# Mutating a minibinder against a universal stress protein

The target is a universal stress protein from Desulfosarcina, or possibly one domain of it.

Target sequence: MKIMVCFDNSPESITALREAAQLAKAFQGDVLVVTSVAGDQQYYPKLIEPYEENLKEAQDYMEKMGISCQIKIAYRDVDSNVGEGLAEFAKEENVDKIVVGIRNRSKLGKLFLGSKAQTLLLMAHCPVVGVKKDNSEAVAPS

Starting minibinder: MMTKEEAKELVKEVVEEARKRGAKAFKYKLGGQEIPVDIDDEEDFEYAVEDIHEAYLLIRRHPELKDFMEIGFVIEN

Co-folded model of the target and the binder:
Amino acid sequence: MKIMVCFDNSPESITALREAAQLAKAFQGDVLVVTSVAGDQQYYPKLIEPYEENLKEAQDYMEKMGISCQIKIAYRDVDSNVGEGLAEFAKEENVDKIVVGIRNRSKLGKLFLGSKAQTLLLMAHCPVVGVKKDNSEAVAPS
Amino acid sequence: MMTKEEAKELVKEVVEEARKRGAKAFKYKLGGQEIPVDIDDEEDFEYAVEDIHEAYLLIRRHPELKDFMEIGFVIEN
């Protein structure tokens, strides 16, 4: 089983990373940690270095948990949205599950789906697991 | 095509309108949700800009999704 984590170093994406570690243990699966970046940035190493550093930290976390992990930057078309680019990359990589963080911040404590999460739900070829921050319960689509 | 800077300007205009009405918040519509923005919260502002820009990019490439990814603003008194 190949589990893709949508990672941008946000608090919700860090929660998604932790949930993916639990899923990988349960299914004896492999993790692919992916950051989406606009394709024109790939030619500017200084713009890419922070993404690579954050992905390396995520990989180190997975290795401490004993989980087989690859990290990748998914370069998307400059005119495509992040969720669309992630869905396309997941298909190309034959991913079995996508794990994505759901922002649950508001002054009213309500859960909201951002544009990335909604786009993944509309376009992904495989189940999408939404993870909220704090005592998270994974949303297991099927 | 809306650029990120144009999305930022649009959200700034909504913030200024909310201030003129004496409101402390507005909501933006995204895919049937109404997401609140505190007009003085930088993080809320940046998420709104990102969501609005990303939704316009999606609708431009996939106009058939316009009804599923409805975009709008609501200022409540």

The site includes an acidic stretch (Asp77 to Glu84), a loop of basic and hydrophobic residues (Arg103 to Gly114), and a helix (Ser115 to Met123). Below, residues numbered 77 or higher are the target's, and all others are the binder's. Each trial mutates the parent, the best design so far. All structures and effects are computed from modelled interfaces, not measured.

## Trial 1: G31H and H62Y

Problem: What happens when two loop positions receive larger, aromatic side chains?

Solution: Computed binding goes down, and the parent stays. His62 originally hydrogen-bonds to the target's Glu84 and rests against Met123, while Gly31 grazes Gln118. The mutant cannot be placed reliably, so its contacts offer no explanation.

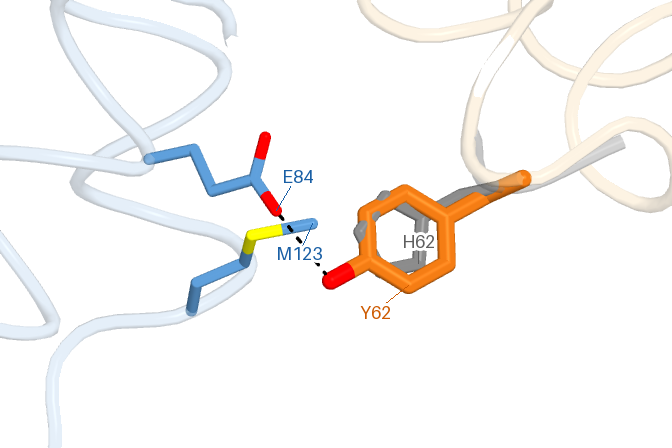
H62Y near the target's Glu84 and Met123, with the old side chain gray, the new one orange and target residues blue. These views use one predicted model apiece and draw its polar contacts as dashes; the text follows the consensus of the predictions, so the two can differ.

## Trial 2: E43G

Problem: Does removing this side chain from helix 2 matter?

Solution: Predicted binding is essentially unchanged, so Glu43 stays. Neither residue keeps a lasting contact with the target.

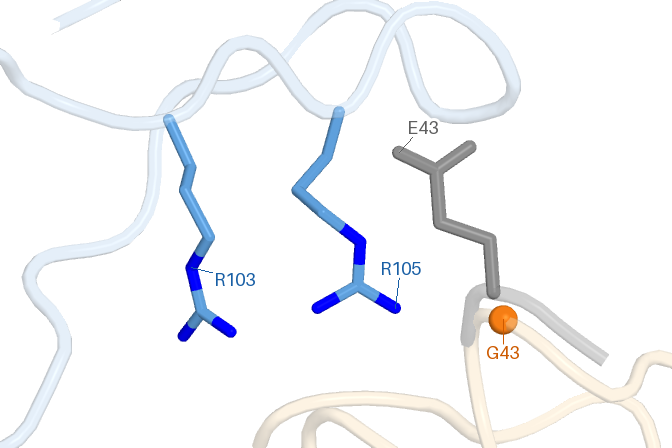
E43G with the target's Arg103 and Arg105.

## Trial 3: E54M and L58T

Problem: What if helix 2 trades an acid for methionine and a leucine for threonine?

Solution: The pair is predicted to improve binding and is carried forward. Met54 keeps the backbone hydrogen bond and packing with Asn81, and now lies against Val82 and Lys116 too, though a hydrogen bond to Val82's backbone goes. Thr58 hydrogen-bonds to Asn81 and Thr119, where leucine only packed. Each plausibly matches its neighbours better, but their effects are not separated.

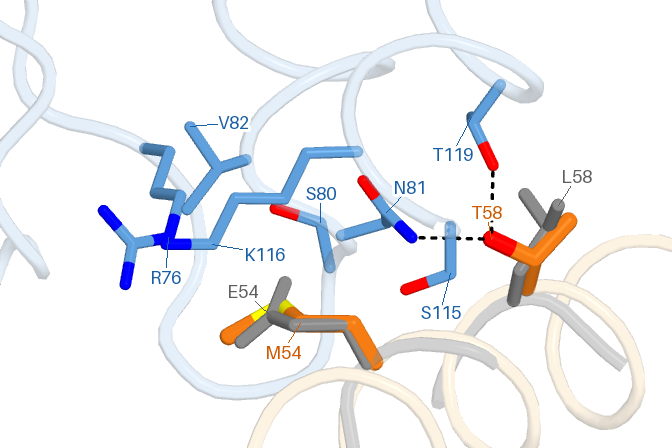
E54M and L58T among the target's Asn81, Val82, Lys116 and Thr119.

## Trial 4: E34M and D51E

Problem: How do a methionine in strand 2 and a longer acid in helix 2 fare?

Solution: This variant is predicted to bind worse and is dropped. Glu51 still meets Gly114 and Ser115 but lacks Asp51's salt bridge to Arg105, perhaps because the extra carbon displaces its charge. Position 34 only brushes the target in either form.

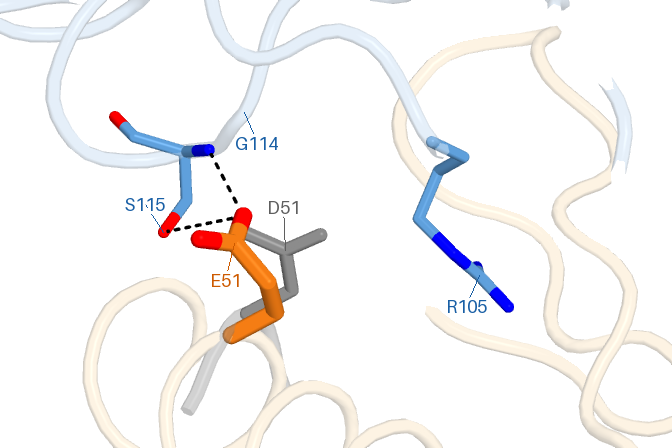
D51E beside the target's Arg105, Gly114 and Ser115.

## Trial 5: M1G and G31N

Problem: What follows from trimming the first residue and giving a loop glycine an amide?

Solution: Computed binding goes up, making this the parent. Gly31 hardly reached Gln118, whereas Asn31 packs against it and forms a hydrogen bond, as two amides readily can. Binder residues Asp51 and Ala55 also gain hydrogen bonds to Ser115. Position 1 has no stable contact, so Asn31 is the likelier contributor.

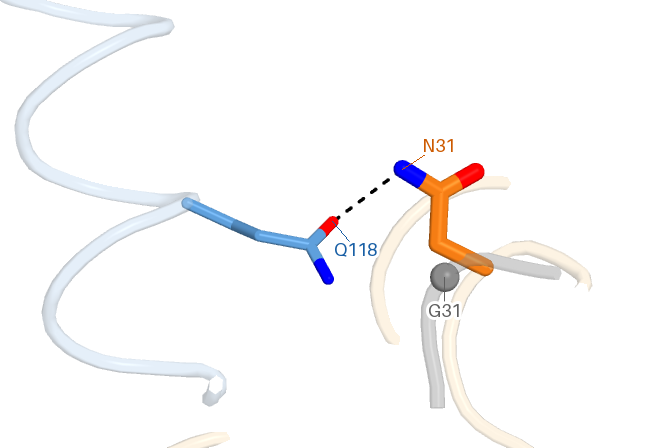
G31N beside the target's Gln118.

## Trial 6: Y47R and A55S

Problem: How does helix 2 take an arginine and a serine?

Solution: They are predicted to impair binding severely and are discarded. Tyr47 lay against Arg103, while Arg47 brings positive charge close to both Arg103 and Arg105, probably causing repulsion. Ser55 adds a hydrogen bond to Ser115, but Asp51 loses one.

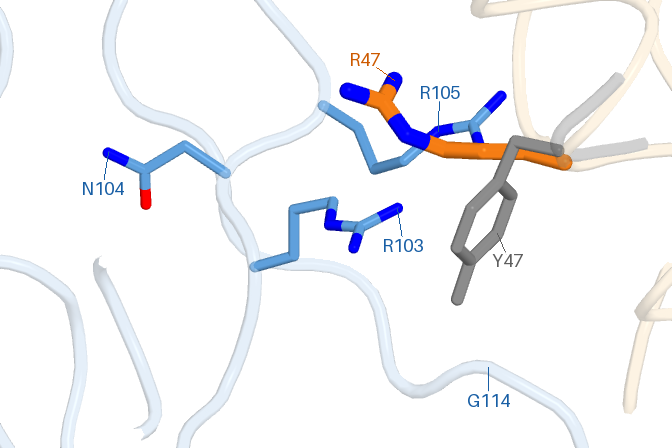
Y47R near the target's Arg103 and Arg105.

## Trial 7: E43K

Problem: What does reversing this helix 2 charge do?

Solution: Computed binding goes down, so Glu43 remains. It only skims Arg103, and Lys43 finds no regular partner. Since glycine was tolerated, adding positive charge near the basic loop seems more costly than losing the acid.

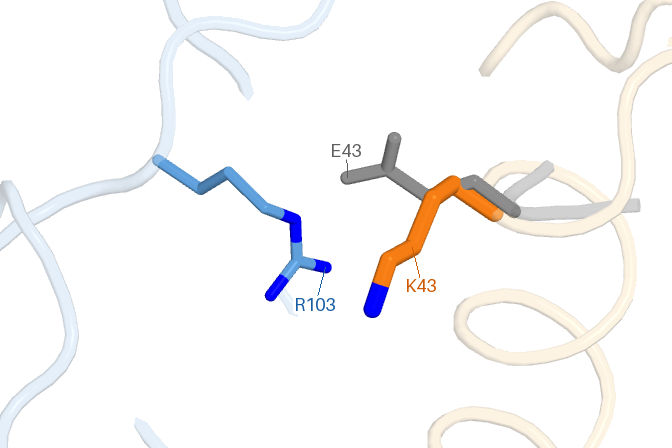
E43K near the target's Arg103.

## Trial 8: G72E

Problem: Does a glutamate in strand 3 make a difference?

Solution: The mutant is predicted to bind better and becomes the parent. Neither residue consistently touches the target, so contacts do not explain the gain. Glycine often destabilizes strands, making an effect on the binder's fold possible.

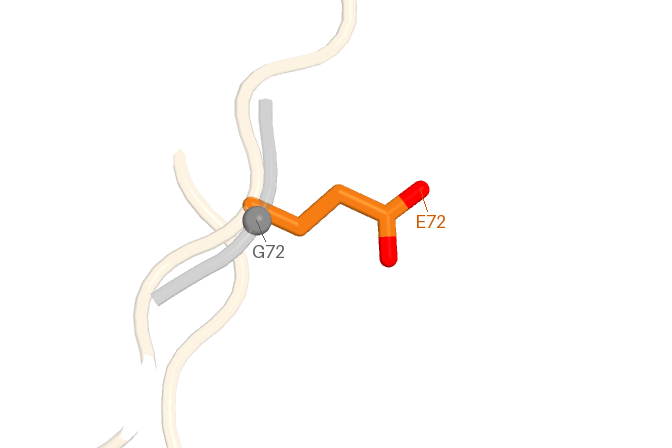
G72E, with no target residue close enough to draw.

## Trial 9: K4R and K24T

Problem: What comes of replacing lysines in helix 1 and a loop?

Solution: Computed binding holds about level, and the parent is kept. Neither position engages the target, before or after.

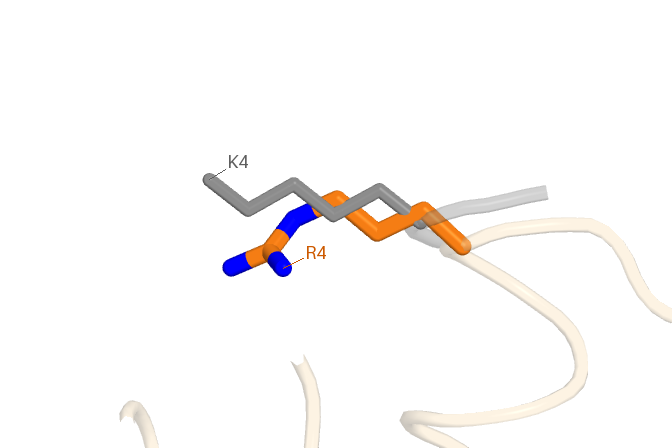
K4R, with no target residue close enough to draw.

## Trial 10: N31T and R61S

Problem: How do small hydroxyl side chains serve at these loop and helix 2 positions?

Solution: Computed binding goes down sharply, and neither is kept. Thr31 preserves the contacts with Gln118. Arg61, however, formed salt bridges with Asp77, Asp79 and Glu84, and short, neutral Ser61 scarcely reaches the last two. Losing that network is the probable cause.

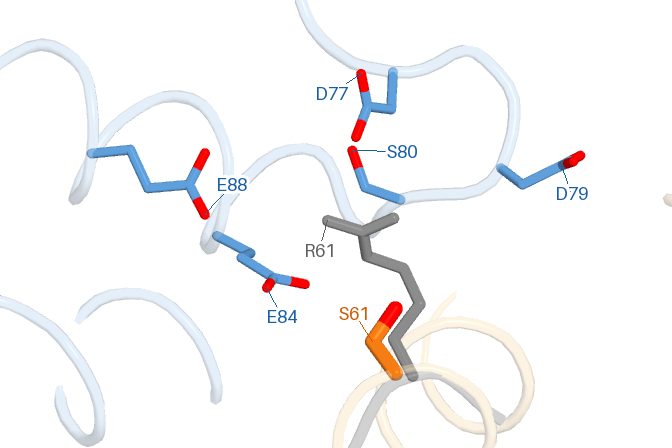
R61S facing the target's Asp77, Asp79 and Glu84.

## Trial 11: E50L and R61N

Problem: What if two charged residues in helix 2 become neutral?

Solution: The pair is predicted to impair binding and is set aside. Asn61 hydrogen-bonds to Glu84 and the backbone of Asp79, which apparently cannot replace arginine's salt bridges, even with binder Arg60 now pairing with Asp79. Position 50 only grazes Lys116 either way.

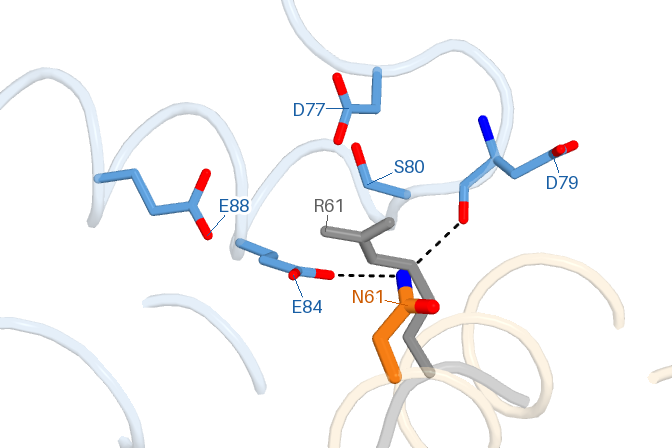
R61N facing the target's Asp77, Asp79 and Glu84.

## Trial 12: M54E and L57E

Problem: What do two glutamates in helix 2 bring?

Solution: The variant is predicted to bind much worse, leaving the parent in place. Glu54 retains the backbone bond to Asn81 but none of methionine's packing. Leu57 rested on Asp79 and Ser80, whereas Glu57 puts a negative charge beside Asp79. Lost packing and repulsion may both contribute.

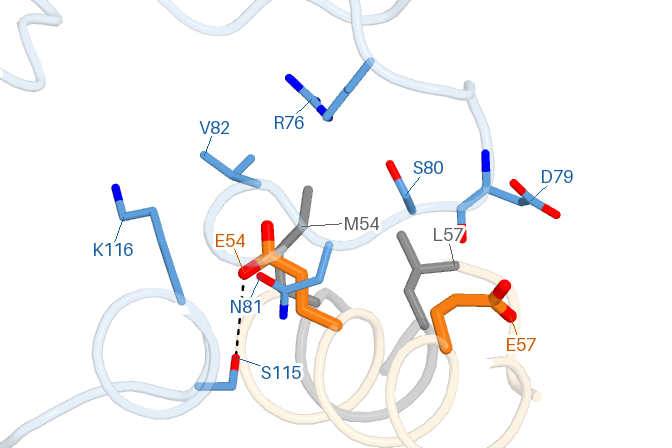
M54E and L57E near the target's Asp79, Ser80, Asn81, Val82 and Lys116.

## Trial 13: I39V, E50D and R60F

Problem: How does a smaller loop residue combine with a shorter acid and an aromatic ring in helix 2?

Solution: Together they are predicted to improve binding, and all three enter the parent. Asp50 forms a salt bridge with Lys116, which Glu50 hardly met. Phe60 lies against Asp79, where Arg60 had no dependable contact in the parent. Position 39 makes no lasting contact either way. Both new interactions may help, though neither is tested alone.

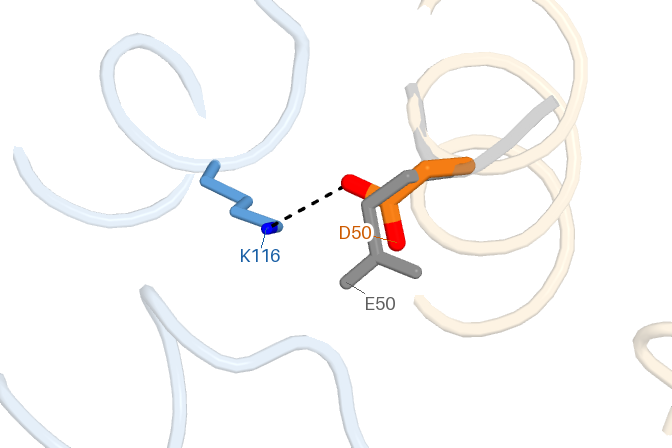
E50D beside the target's Lys116.

## Trial 14: F60R and F68L

Problem: What happens when phenylalanines in helix 2 and a later loop are replaced?

Solution: Computed binding goes down, so both rings stay. Arg60 loses the contact with Asp79 despite its complementary charge. Leu68 only brushes Leu122, which Phe68 packed against. The broad rings seem to cover these spots better.

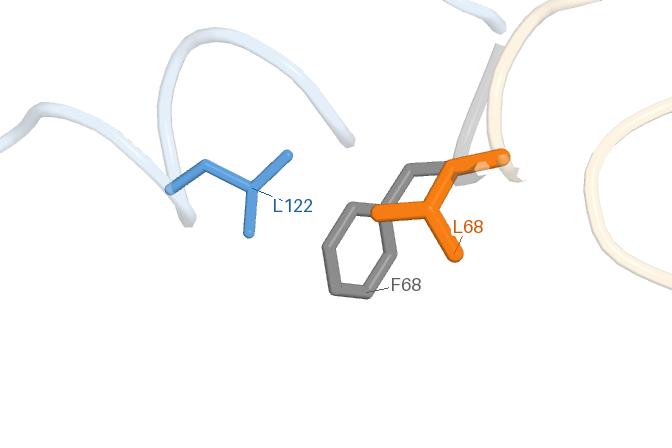
F68L beside the target's Leu122.

## Trial 15: I35L and L57I

Problem: Are leucine and isoleucine interchangeable in strand 2 and helix 2?

Solution: The swap is predicted to impair binding and is not adopted. Leu35 keeps Phe112 and adds Arg105, but binder Pro36 loses its contacts with both. Ile57 shifts from Asp79 and Ser80 to Ser80 and Asn81, and Phe60 leaves Asp79. Either rearrangement could be responsible.

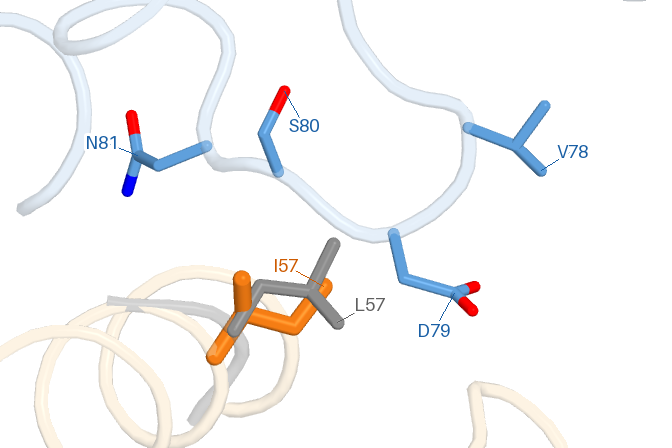
L57I near the target's Asp79, Ser80 and Asn81.

## Trial 16: L57V

Problem: How does valine alone do at this helix 2 position?

Solution: It is predicted to bind far worse, and Leu57 stays. Like isoleucine, valine contacts Ser80 and Asn81 instead of reaching Asp79. Its neighbours also lose packing: Met54 with Val82, Phe60 with Asp79, and Arg61 with Asp77. Branching next to the backbone, shared by valine and isoleucine, may seat this helix poorly.

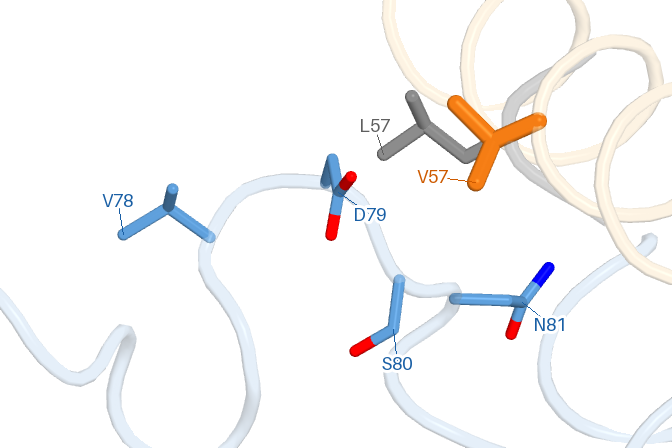
L57V near the target's Asp79, Ser80 and Asn81.

## Trial 17: P36A and D50N

Problem: What if a strand 2 proline becomes alanine and a helix 2 acid becomes its amide?

Solution: Computed binding goes down steeply, and the parent stands. Ala36 touches Leu108 but loses proline's packing with Phe112 and backbone hydrogen bond to Arg105. Neutral Asn50 cannot form the salt bridge to Lys116. Both losses plausibly matter.

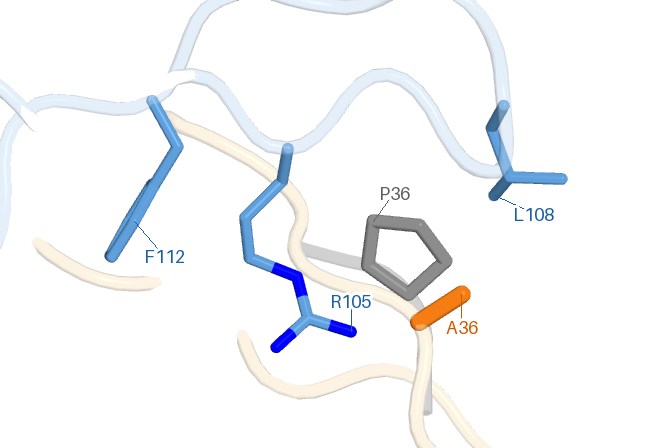
P36A among the target's Arg105, Leu108 and Phe112.

## Trial 18: A55Q

Problem: What does a longer, polar side chain do at this helix 2 position?

Solution: Glutamine is predicted to impair binding greatly and is not kept. It adds packing and a hydrogen bond to Ser115, but binder Asp51 loses two hydrogen bonds to that residue. Ser55 also coincided with a lost Asp51 bond, suggesting that side chains larger than alanine compete with Asp51.

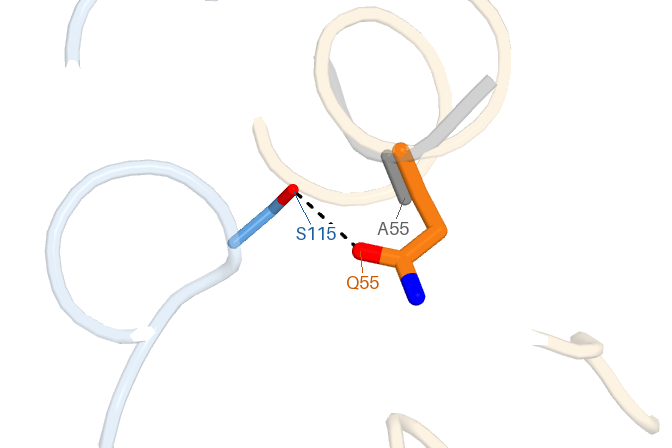
A55Q beside the target's Ser115.

## The resulting design

The best design comes from trial 13 and carries M1G, G31N, I39V, E50D, E54M, L58T, R60F and G72E. It is predicted to bind far better than the starting design, with a confidently modelled interface.

Final sequence: GMTKEEAKELVKEVVEEARKRGAKAFKYKLNGQEIPVDVDDEEDFEYAVDDIHMAYLTIFRHPELKDFMEIEFVIEN

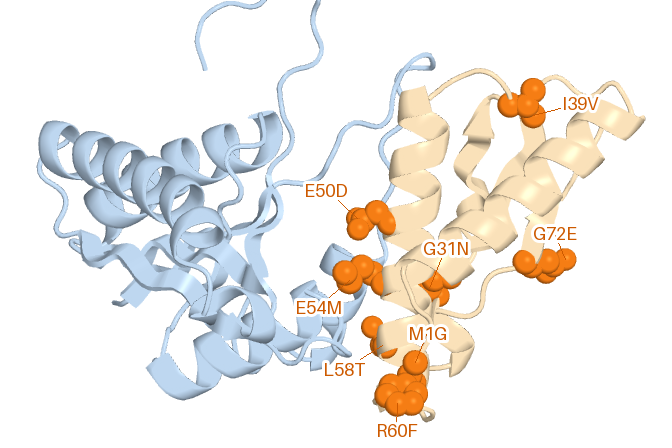
The whole final complex, with the target pale blue, the binder pale orange and side chains that differ from the start as orange spheres.

## What this target wants

Helix 2 carries much of the modelled interface. Against the target's acidic stretch, the predictions favor a long positive side chain, Arg61, supported by hydrophobic Met54, Leu57 and Phe60. Thr58 and His62 supply hydrogen bonds to Asn81, Thr119 and Glu84.

Along the target's helix, they favor short acids at binder positions 50 and 51, for Lys116 and Ser115, with a small Ala55 alongside. Polar Asn31 meets Gln118, and aromatic Phe68 covers Leu122. At the basic loop, Ile35 and Pro36 pack against Phe112, Tyr47 lies against the arginines, and nearby binder acids form salt bridges.

The predictions argue against positive charge at binder positions 43 and 47, acid or branching next to the backbone at 57, a short neutral residue at 61, and anything larger than alanine at 55. Several of these preferences rest on combined mutations and are less certain than those tested alone.